The target was an inosine/uridine-preferring nucleoside hydrolase domain-containing protein from bacteria.

Target sequence: MRSGSGGSSRRCCAGRWIAAGMAVIALATCSAGPDSASGGSEGRPPTTSPSSDDAAAQEASSGPGVIIDTDFSLWWDDATAIGMANILERRGEIRLLGLVTDVPNASAVAAIDAINTTYGNADIPLGAMAGSANDTFPHGYTDELISRLPHSVEHSDDVPEAIALYRRLLAAEADHSVTIVAIGSYTNLARLLDSQPDNASDLDGRELIATKVERLVIMDGLFPAGGAALTNQEIDPEAAHAVVTGDWPTPIAWVDGFAGIQTIVGETLCADAPSEHPMRIVYEELFSCAPPGDGNWDAPTLLYAIDDLESTFEELGRGGAAVINTSGGLSWQPSSSRSNDVYVHVADQQALNQRIEELLVAD

Starting minibinder sequence: MRFFRFLDFKSFIKLYRLFFRMLIEAVEDSDEFSEEELYERFRRAALEHGFTEDQIRYIWDKNKFYFEDFQVYLELRRR

Folding the sequences together gives this model.
Amino acid sequence: MRSGSGGSSRRCCAGRWIAAGMAVIALATCSAGPDSASGGSEGRPPTTSPSSDDAAAQEASSGPGVIIDTDFSLWWDDATAIGMANILERRGEIRLLGLVTDVPNASAVAAIDAINTTYGNADIPLGAMAGSANDTFPHGYTDELISRLPHSVEHSDDVPEAIALYRRLLAAEADHSVTIVAIGSYTNLARLLDSQPDNASDLDGRELIATKVERLVIMDGLFPAGGAALTNQEIDPEAAHAVVTGDWPTPIAWVDGFAGIQTIVGETLCADAPSEHPMRIVYEELFSCAPPGDGNWDAPTLLYAIDDLESTFEELGRGGAAVINTSGGLSWQPSSSRSNDVYVHVADQQALNQRIEELLVAD
Amino acid sequence: MRFFRFLDFKSFIKLYRLFFRMLIEAVEDSDEFSEEELYERFRRAALEHGFTEDQIRYIWDKNKFYFEDFQVYLELRRR
């Protein structure tokens, strides 16, 4: 049995919500493991030693390969997920392969570059959704980030188109090694699925995804009952329909709207972070840093996607899949063809919130 | 922008957050609450912040499905 012993003394709303008497069997195989496993095979420095930059790159992250697909423009939780992903990359807990924007904000990539630059990760590839130069999507906090933080990217025209970048990143990775973290619209996902062979790969989009992607993790839905379309679906309903009904060639895990409502974070960020911290800039712009912070959907989605705090999340609904209901939202239905999809709820809200707060303020 | 026909962006965010605060507070007060009770909590608070009845209805209609689905979610977690 896994108990959330860390911080269980706090009065947490999550404890009131979940009273199911599930025996969560402690994984006996979750023992410390071989403590000496990393000690054996360091190569000697080669006689053709590269520069110090190459040595630092060799010590980069060893975790799962992650691509973030984001509607980064308006909502604070996209920004928090990007900040957290930078910290996780620096700690070697993930390989942040790239980020793509999925709404037509022409300067969103400049604001992402500003965040990445602040964390010392300016070399992380960025891509912009086709049509971003039309600049038809609102600019929430992105202008404030650009005005206050150093950056070298100025415009969507300064970076590759999102599908070209996606295909290049996937083609370069080992088979079944990439997790796509989709915290925005479905526009890029639908276009990737339909993409044609190019210079990066002679596979079409469906074959490339099937070969390279381990799983797709989507922030969306209100499962199992379903209901209304959430914002991520509403941005591009045709693209959402194409992805949901198009038999996406990997398992899909859905981190839904209930996870975000109960994930109230940002208080430590606003109390402790310096005024030029990127996430504090976002919270000041949107909320004047008023306590206790706010709900956060994308941070739980990222942490679930990388298996952080595994006992914190509960996977549900195997043997079913998401379907689009008559109200336009996502419901869960039995499916013989999609037996490995899940939706995800939070099992230990206090542990999740503590982890997010720590990552939000980290250097 | 289509999202902001009745509200500028910051006003939209303020009213949106007020809806979810009221939802969370209603659920914290009781395992069972009515849609009418939630709407009236939301409406009263929004009027105090200077929002109009039309703005309140607009945000309510966009988000009331969280309430409807949340009741089903709570029922399933009790099992």
């Amino acid at each position: 049995m896994r108990s959330g012993s860390g911080g269980s003394s706090r009065r947490c709303c999550a404890g009131r919500w979940i009273a199911a008497g599930m025996a969560v069997i402690a994984l006996a195989t979750c023992s410390a493991g071989p403590d000496s496993a990393s000690g054996g095979s360091e190569g000697r420095p080669p006689t053709t030693s590269p520069s110090s930059d190459d040595a630092a790159a060799q010590e980069a992250s060893s975790g799962p390969g992650v691509i973030i697909d984001t509607d980064f423009s308006l909502w604070w939780d996209d920004a928090t997920a990007i900040g957290m992903a930078n910290i996780l990359e620096r700690r070697g807990e993930i390989r942040l392969l790239g980020l793509v924007t999925d709404v037509p904000n022409a300067s969103a990539v400049a604001a992402i570059d500003a965040i990445n630059t602040t964390y010392g990760n300016a070399d992380i590839p960025l891509g912009a959704m086709a049509g971003s130069a039309n600049d038809t999507f609102p600019h929430g906090y992105t202008d404030e980030l650009i005005s206050r933080l150093p950056h070298s990217v100025e415009h969507s025209d300064d970076v590759p188109e999102a599908i070209a970048l996606y295909r290049r990143l996937l083609a370069a990775e080992a088979d079944h090694s990439v997790t796509i973290v989709a915290i925005g619209s479905y526009t890029n996902l639908a276009r990737l699925l339909d993409s044609q062979p190019d210079n990066a790969s002679d596979l079409d989009g469906r074959e490339l995804i099937a070969t390279k992607v381990e799983r797709l993790v989507i922030m969306d839905g209100l499962f199992p009952a379903g209901g209304a379309a959430l914002t991520n679906q509403e941005i591009d309903p045709e693209a959402a329909h194409a992805v949901v009904t198009g038999d996406w060639p990997t398992p899909i895990a859905w981190v839904d709207g209930f996870a975000g409502i109960q994930t109230i974070v940002g208080e430590t960020l606003c109390a402790d972070a310096p005024s030029e911290h990127p996430m504090r800039i976002v919270y000041e712009e949107l909320f004047s840093c008023a306590p206790p912070g706010d709900g956060n959907w994308d941070a739980p989605t990222l942490l679930y996607a990388i298996d952080d705090l595994e006992s914190t999340f509960e996977e549900l609904g195997r043997g079913g899949a998401a379907v689009i209901n008559t109200s336009g939202g996502l419901s869960w239905q039995p499916s013989s063809s999609r037996s490995n999809d899940v939706y995800v709820h939070v099992a230990d809200q206090q542990a999740l919130n503590q982890r997010i707060e720590e990552l939000l303020v980290a250097d | 922008m289509r999202f902001f026909r009745f509200l500028d962006f910051k006003s939209f965010i303020k009213l949106y957050r007020l809806f979810f605060r009221m939802l969370i507070e209603a659920v914290e007060d009781s395992d069972e609450f009515s849609e009418e009770e939630l709407y009236e909590r939301f409406r009263r608070a929004a009027l105090e912040h200077g929002f109009t009845e039309d703005q309140i209805r607009y945000i309510w209609d966009k988000n009331k499905f969280y309430f409807e689905d949340f009741q089903v979610y709570l029922e399933l977690r009790r099992r």

All structures and binding effects described here were computed, and none were measured.

## Mutant 1: positions 13 and 66

Changing the binder's isoleucine 13 to serine and tyrosine 66 to valine was predicted to be harmful. Ile13, in helix 1, had rested against the target's Trp75 and Trp76, while Tyr66, in helix 3, had lain against target Leu222, Leu230 and Ile261. The mutant could not be placed reliably, so its contacts were unknown. Both replacements were smaller and probably covered these hydrophobic patches less well, though the blame could not be divided. The starting design remained the current lead.

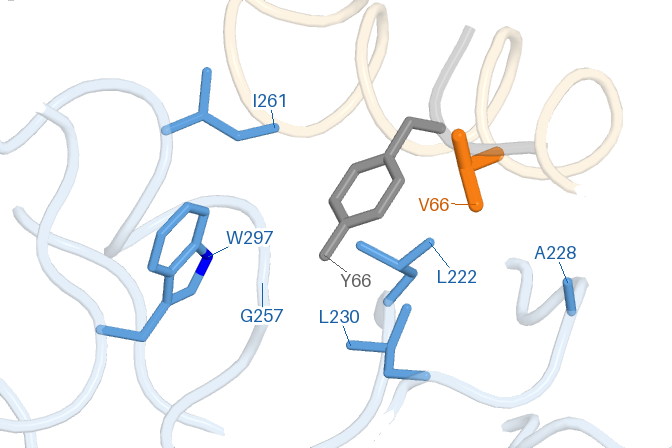
Tyrosine 66 to valine, overlaid on the earlier pose near target Leu222, Leu230 and Ile261, with the old side chain gray, the new one orange and target residues blue. Throughout, dashed lines are the polar contacts of just the one model drawn; a bond that most other predictions lack is treated as absent in the text.

## Mutant 2: positions 10 and 17

Lysine 10 to threonine with arginine 17 to glutamate, both in helix 1, was predicted to be very harmful. Lys10 had formed a salt bridge with the target's Glu285. Arg17 had formed one with target Asp294, besides touching Phe287 and hydrogen bonding to the Gly293 backbone. No dependable pose emerged for the mutant. Removing positive charges and putting a negative one near Asp294 plausibly spoiled the electrostatic match, and the pair was dropped.

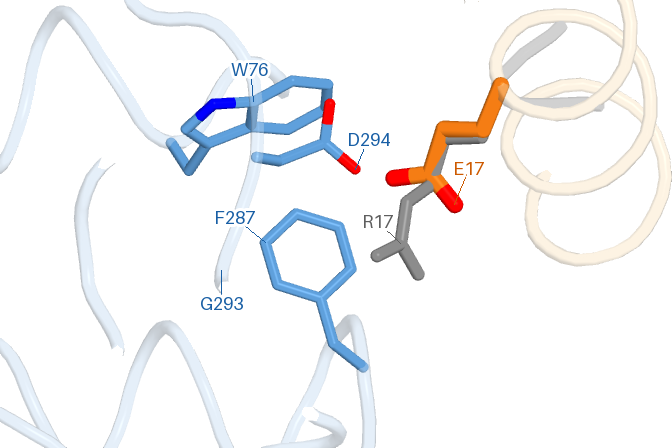
Arginine 17 to glutamate, overlaid on the earlier pose beside target Trp76, Phe287, Gly293 and Asp294.

## Mutant 3: position 9

A single change in helix 1, phenylalanine 9 to tyrosine, was predicted to be helpful. The ring kept its contacts with the target's Leu74, Gly140 and Leu286, and the residue gained a hydrogen bond to the Leu74 backbone as the pose shifted. The added hydroxyl probably explained the benefit, supplying a polar contact without sacrificing aromatic packing. This mutant became the current lead.

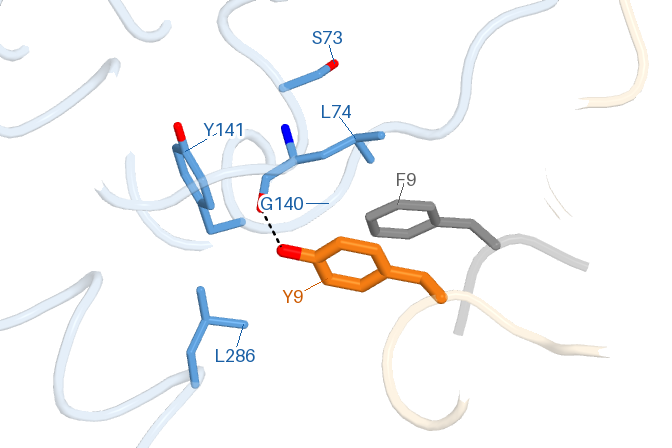
Phenylalanine 9 to tyrosine among target Ser73, Leu74, Gly140, Tyr141 and Leu286.

## Mutant 4: positions 25 and 69

Glutamate 25 to aspartate and aspartate 69 to phenylalanine were together predicted to be harmful. In helix 1, Glu25 had only grazed the target's Cys12, and Asp25 found no lasting partner. In helix 3, Asp69 had sat against target Leu222, Gly226 and Phe258, whereas Phe69 met Ala225 instead.

The binder moved, and its Tyr66 lost target Leu230. New contacts elsewhere, including a salt bridge from binder Arg21 to target Asp294, evidently did not compensate. The ring may have been too bulky for this spot, though it was not tested alone. Neither change was kept.

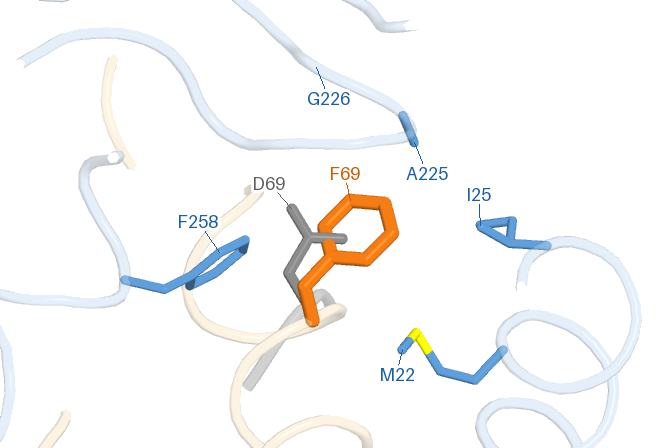
Aspartate 69 to phenylalanine near target Ala225, Gly226 and Phe258, with the old binder overlaid on the new pose.

## Mutant 5: positions 22 and 48

Changing methionine 22 to isoleucine in helix 1 and glutamate 48 to arginine in helix 2 was predicted to be harmless, with no clear benefit. Neither position engaged the target consistently before or after, which probably explained the tolerance. In a shifted pose, binder Tyr66 gained target Gly257 and binder Asp69 lost target Leu222. The current lead stood.

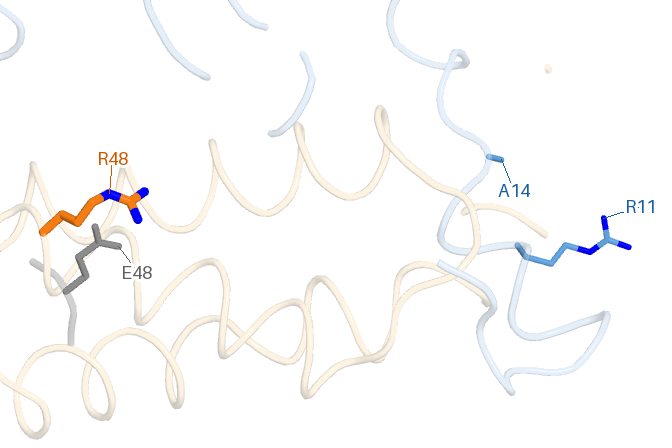
Glutamate 48 to arginine, shown with target Arg11 and Ala14.

## Mutant 6: positions 29 and 48

The predicted effect of aspartate 29 to glutamate, in helix 1, with glutamate 48 to lysine was neutral. Old and new residues alike lacked stable target contacts. The pose adjusted, letting binder Tyr9 hydrogen bond to the target's Ser73 backbone and binder Tyr66 reach target Gly257, but this brought no evident advantage. The changes were not carried forward.

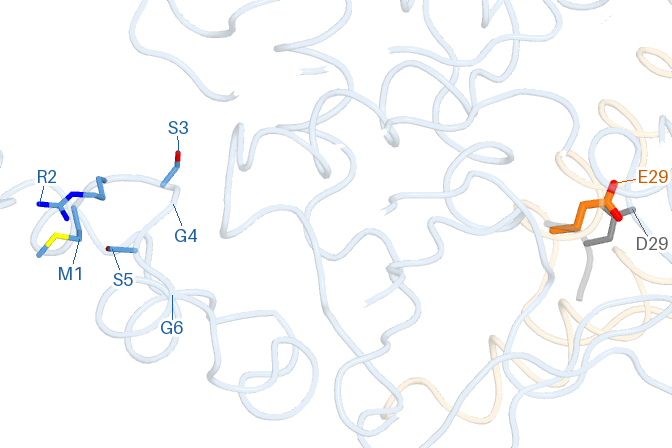
Aspartate 29 to glutamate, shown with the target's N-terminal stretch from Met1 to Gly6.

## Mutant 7: positions 1 and 20

Methionine 1 to leucine, combined with phenylalanine 20 to valine, was predicted to be harmful. At the binder's N-terminal loop, Met1 had touched the target's Ile235, while Leu1 touched Phe137. In helix 1, Val20 still reached target Ile261, as Phe20 had, but offered less hydrophobic surface. That may have mattered, although the change at position 1 could also have contributed, as could the shift that parted binder Asp69 from target Gly226. Both changes were discarded.

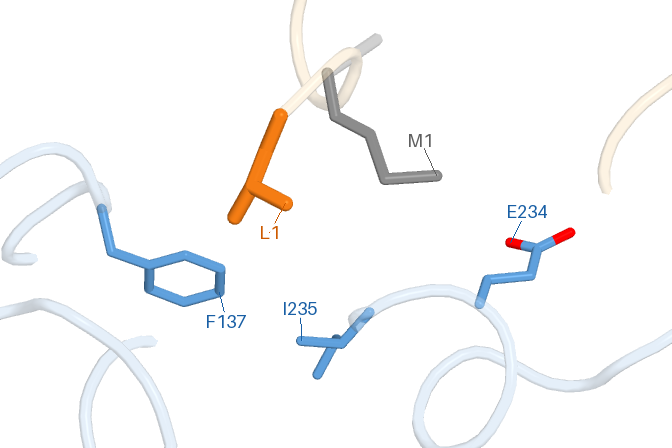
Methionine 1 to leucine near target Phe137, Glu234 and Ile235.

## Mutant 8: positions 51 and 62

Pairing phenylalanine 51 to tryptophan with lysine 62 to leucine was predicted to be harmful. Loop position 51 had no regular target contact with either ring. Lys62, in helix 3, had made a salt bridge with the target's Glu234, and uncharged Leu62 found nothing to replace it. That loss was the likeliest cause, despite a hydrogen bond gained between binder Arg17 and the target's Gly293 backbone, though an effect of Trp51 could not be excluded. The current lead was retained.

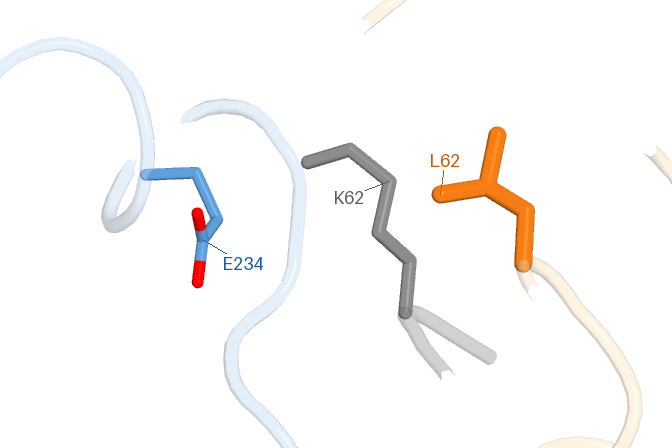
Lysine 62 to leucine beside target Glu234.

## Mutant 9: positions 65 and 69

Two changes in helix 3, phenylalanine 65 to alanine and aspartate 69 to glycine, were predicted to be helpful. Phe65 had leaned on the target's Ala228, and Asp69 on Leu222, Gly226 and Phe258. Afterwards, Ala65 only brushed target Leu222, Gly226, Gly227 and Phe258, and Gly69 hardly reached Phe258.

The gains appeared elsewhere as the binder resettled: its Phe3 met target Glu234, Tyr9 met Pro138, and Tyr66 met Gly257. Smaller residues may have let the helix sit better against the target's glycine- and alanine-rich loop, which would also fit the poor result with Phe69. Neither change could be credited separately, and both entered the current lead.

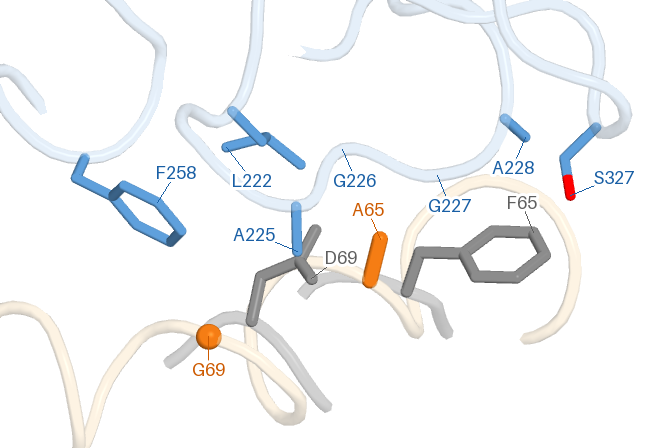
Phenylalanine 65 to alanine and aspartate 69 to glycine near target Leu222, the loop from Ala225 to Ala228, and Phe258.

## Mutant 10: position 66

On its own, tyrosine 66 to glutamate was predicted to be severely harmful. Tyr66 had spanned the target's Leu222, Leu230, Gly257, Phe258 and Ile261, of which Glu66 retained only Leu230. The pose moved, and binder Phe3 and Tyr9 lost target Glu234 and Pro138, respectively. Taken with the earlier valine mutant, this suggested that the hydrophobic site needed a large ring, and that a carboxylate suited it especially badly. Tyr66 stayed.

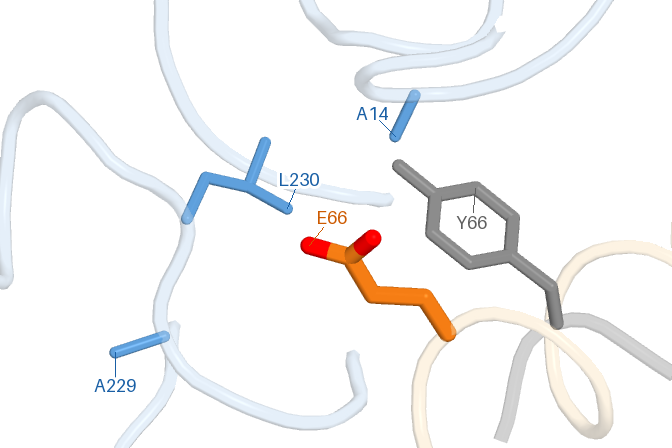
Tyrosine 66 to glutamate near target Ala229 and Leu230, with the old binder overlaid on the new pose.

## Mutant 11: positions 16 and 24

In helix 1, tyrosine 16 to threonine together with isoleucine 24 to leucine was predicted to be helpful. Each position kept its target partner, Trp75 for position 16 and Ile261 for position 24, so the local contacts did not explain the gain.

As the pose changed, binder Tyr66 gained a hydrogen bond to target Trp297, while binder Ala65 and Val72 settled against target Gly227 and Ala225. In exchange, binder Tyr9 lost target Pro138, Phe70 lost Ile261, and Arg77 lost its hydrogen bond to Gln262. The pair may have improved the overall seating of the helices, and this mutant took over as the current lead.

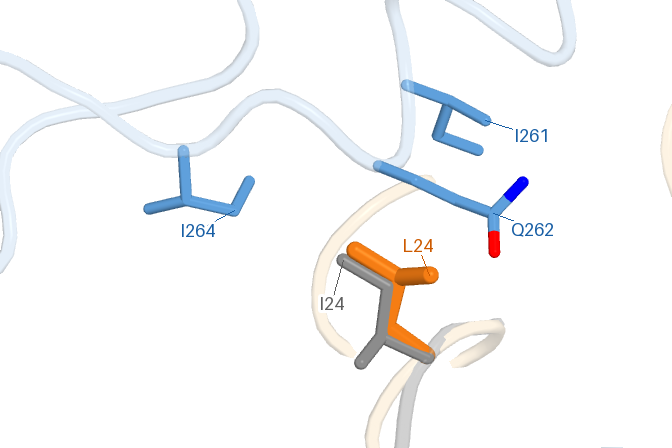
Isoleucine 24 to leucine near target Ile261, Gln262 and Ile264, with the old binder overlaid on the new pose.

## Mutant 12: position 17

Arginine 17 to serine was predicted to be harmless, though no improvement. Arg17 had lain against the target's Trp76, Phe287 and Asp294, forming a salt bridge with the last. Ser17 hydrogen bonded to Asp294, and binder Arg21, a helical turn away, took over the salt bridge. Binder Tyr9 gained contacts with target Ser73 and Pro138, while Leu24 lost target Ile261, Ala65 lost Gly227, and Tyr66 lost its bond to Trp297.

The arginine thus seemed replaceable when Asp294 was otherwise satisfied. The earlier glutamate mutant may have suffered from repulsion, the accompanying loss of Lys10, or both. The current lead kept Arg17.

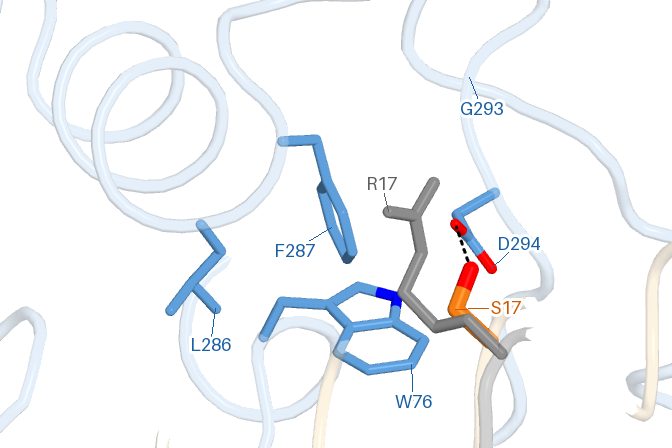
Arginine 17 to serine beside target Trp76, Phe287, Gly293 and Asp294.

## Mutant 13: position 44

Changing arginine 44 to glutamate in helix 2 was predicted to make little difference. Neither residue held any contact with the target, probably the reason the charge reversal was tolerated. Binder Tyr9 gained target Pro138 and binder Tyr73 lost target Gln262 as the pose shifted. The change was not adopted.

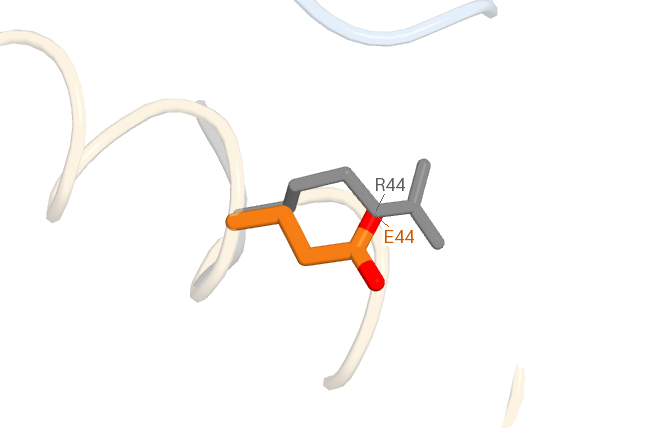
Arginine 44 to glutamate, with the old binder overlaid on the new pose and no target residue near enough to draw.

## The resulting design

Mutant 11 was the best overall, predicted to be far better than the start and with a confidently modelled interface. It carried Tyr9, Thr16, Leu24, Ala65 and Gly69.

Final sequence: MRFFRFLDYKSFIKLTRLFFRMLLEAVEDSDEFSEEELYERFRRAALEHGFTEDQIRYIWDKNKAYFEGFQVYLELRRR

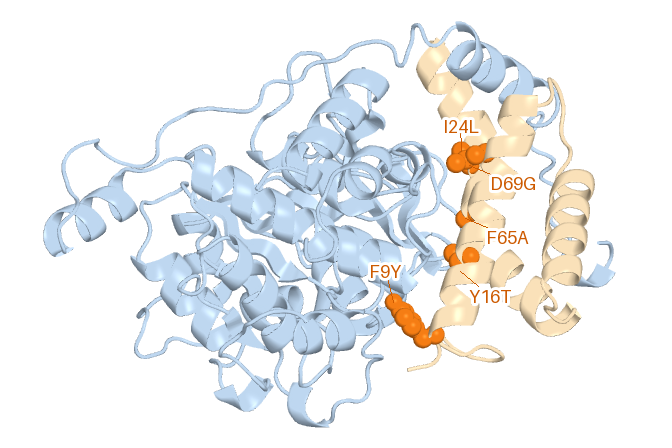
The whole final complex, with the target pale blue, the binder pale orange and side chains that differ from the start as orange spheres.

## What the target wanted

The predictions favored an interface carried by binder helices 1 and 3. The clearest preferences were for tyrosine at position 66, covering the hydrophobic site around target Leu222, Leu230 and Ile261, and tyrosine at position 9, combining packing with a bond to the target's Leu74 backbone. Paired changes gave less direct support to hydrophobic Ile13 against target Trp75 and Trp76, Phe20 against Ile261, and Thr16 with Leu24. Binder Phe3, Phe4, Phe70 and Tyr73 added aromatic contacts but were never varied.

Acidic target residues appeared to favor positive or hydrogen-bonding partners: Lys10 for Glu285, Lys62 for Glu234, and arginine or serine at position 17 for Asp294. Small residues were favored jointly at positions 65 and 69. The predictions argued against glutamate at position 66 and, less conclusively, against glutamate at 17, a bulky ring at 69, shrinking residues 13, 20 or 66, and removing either lysine. The changes tried at noncontacting positions 22, 29, 44 and 48 offered no predicted gain.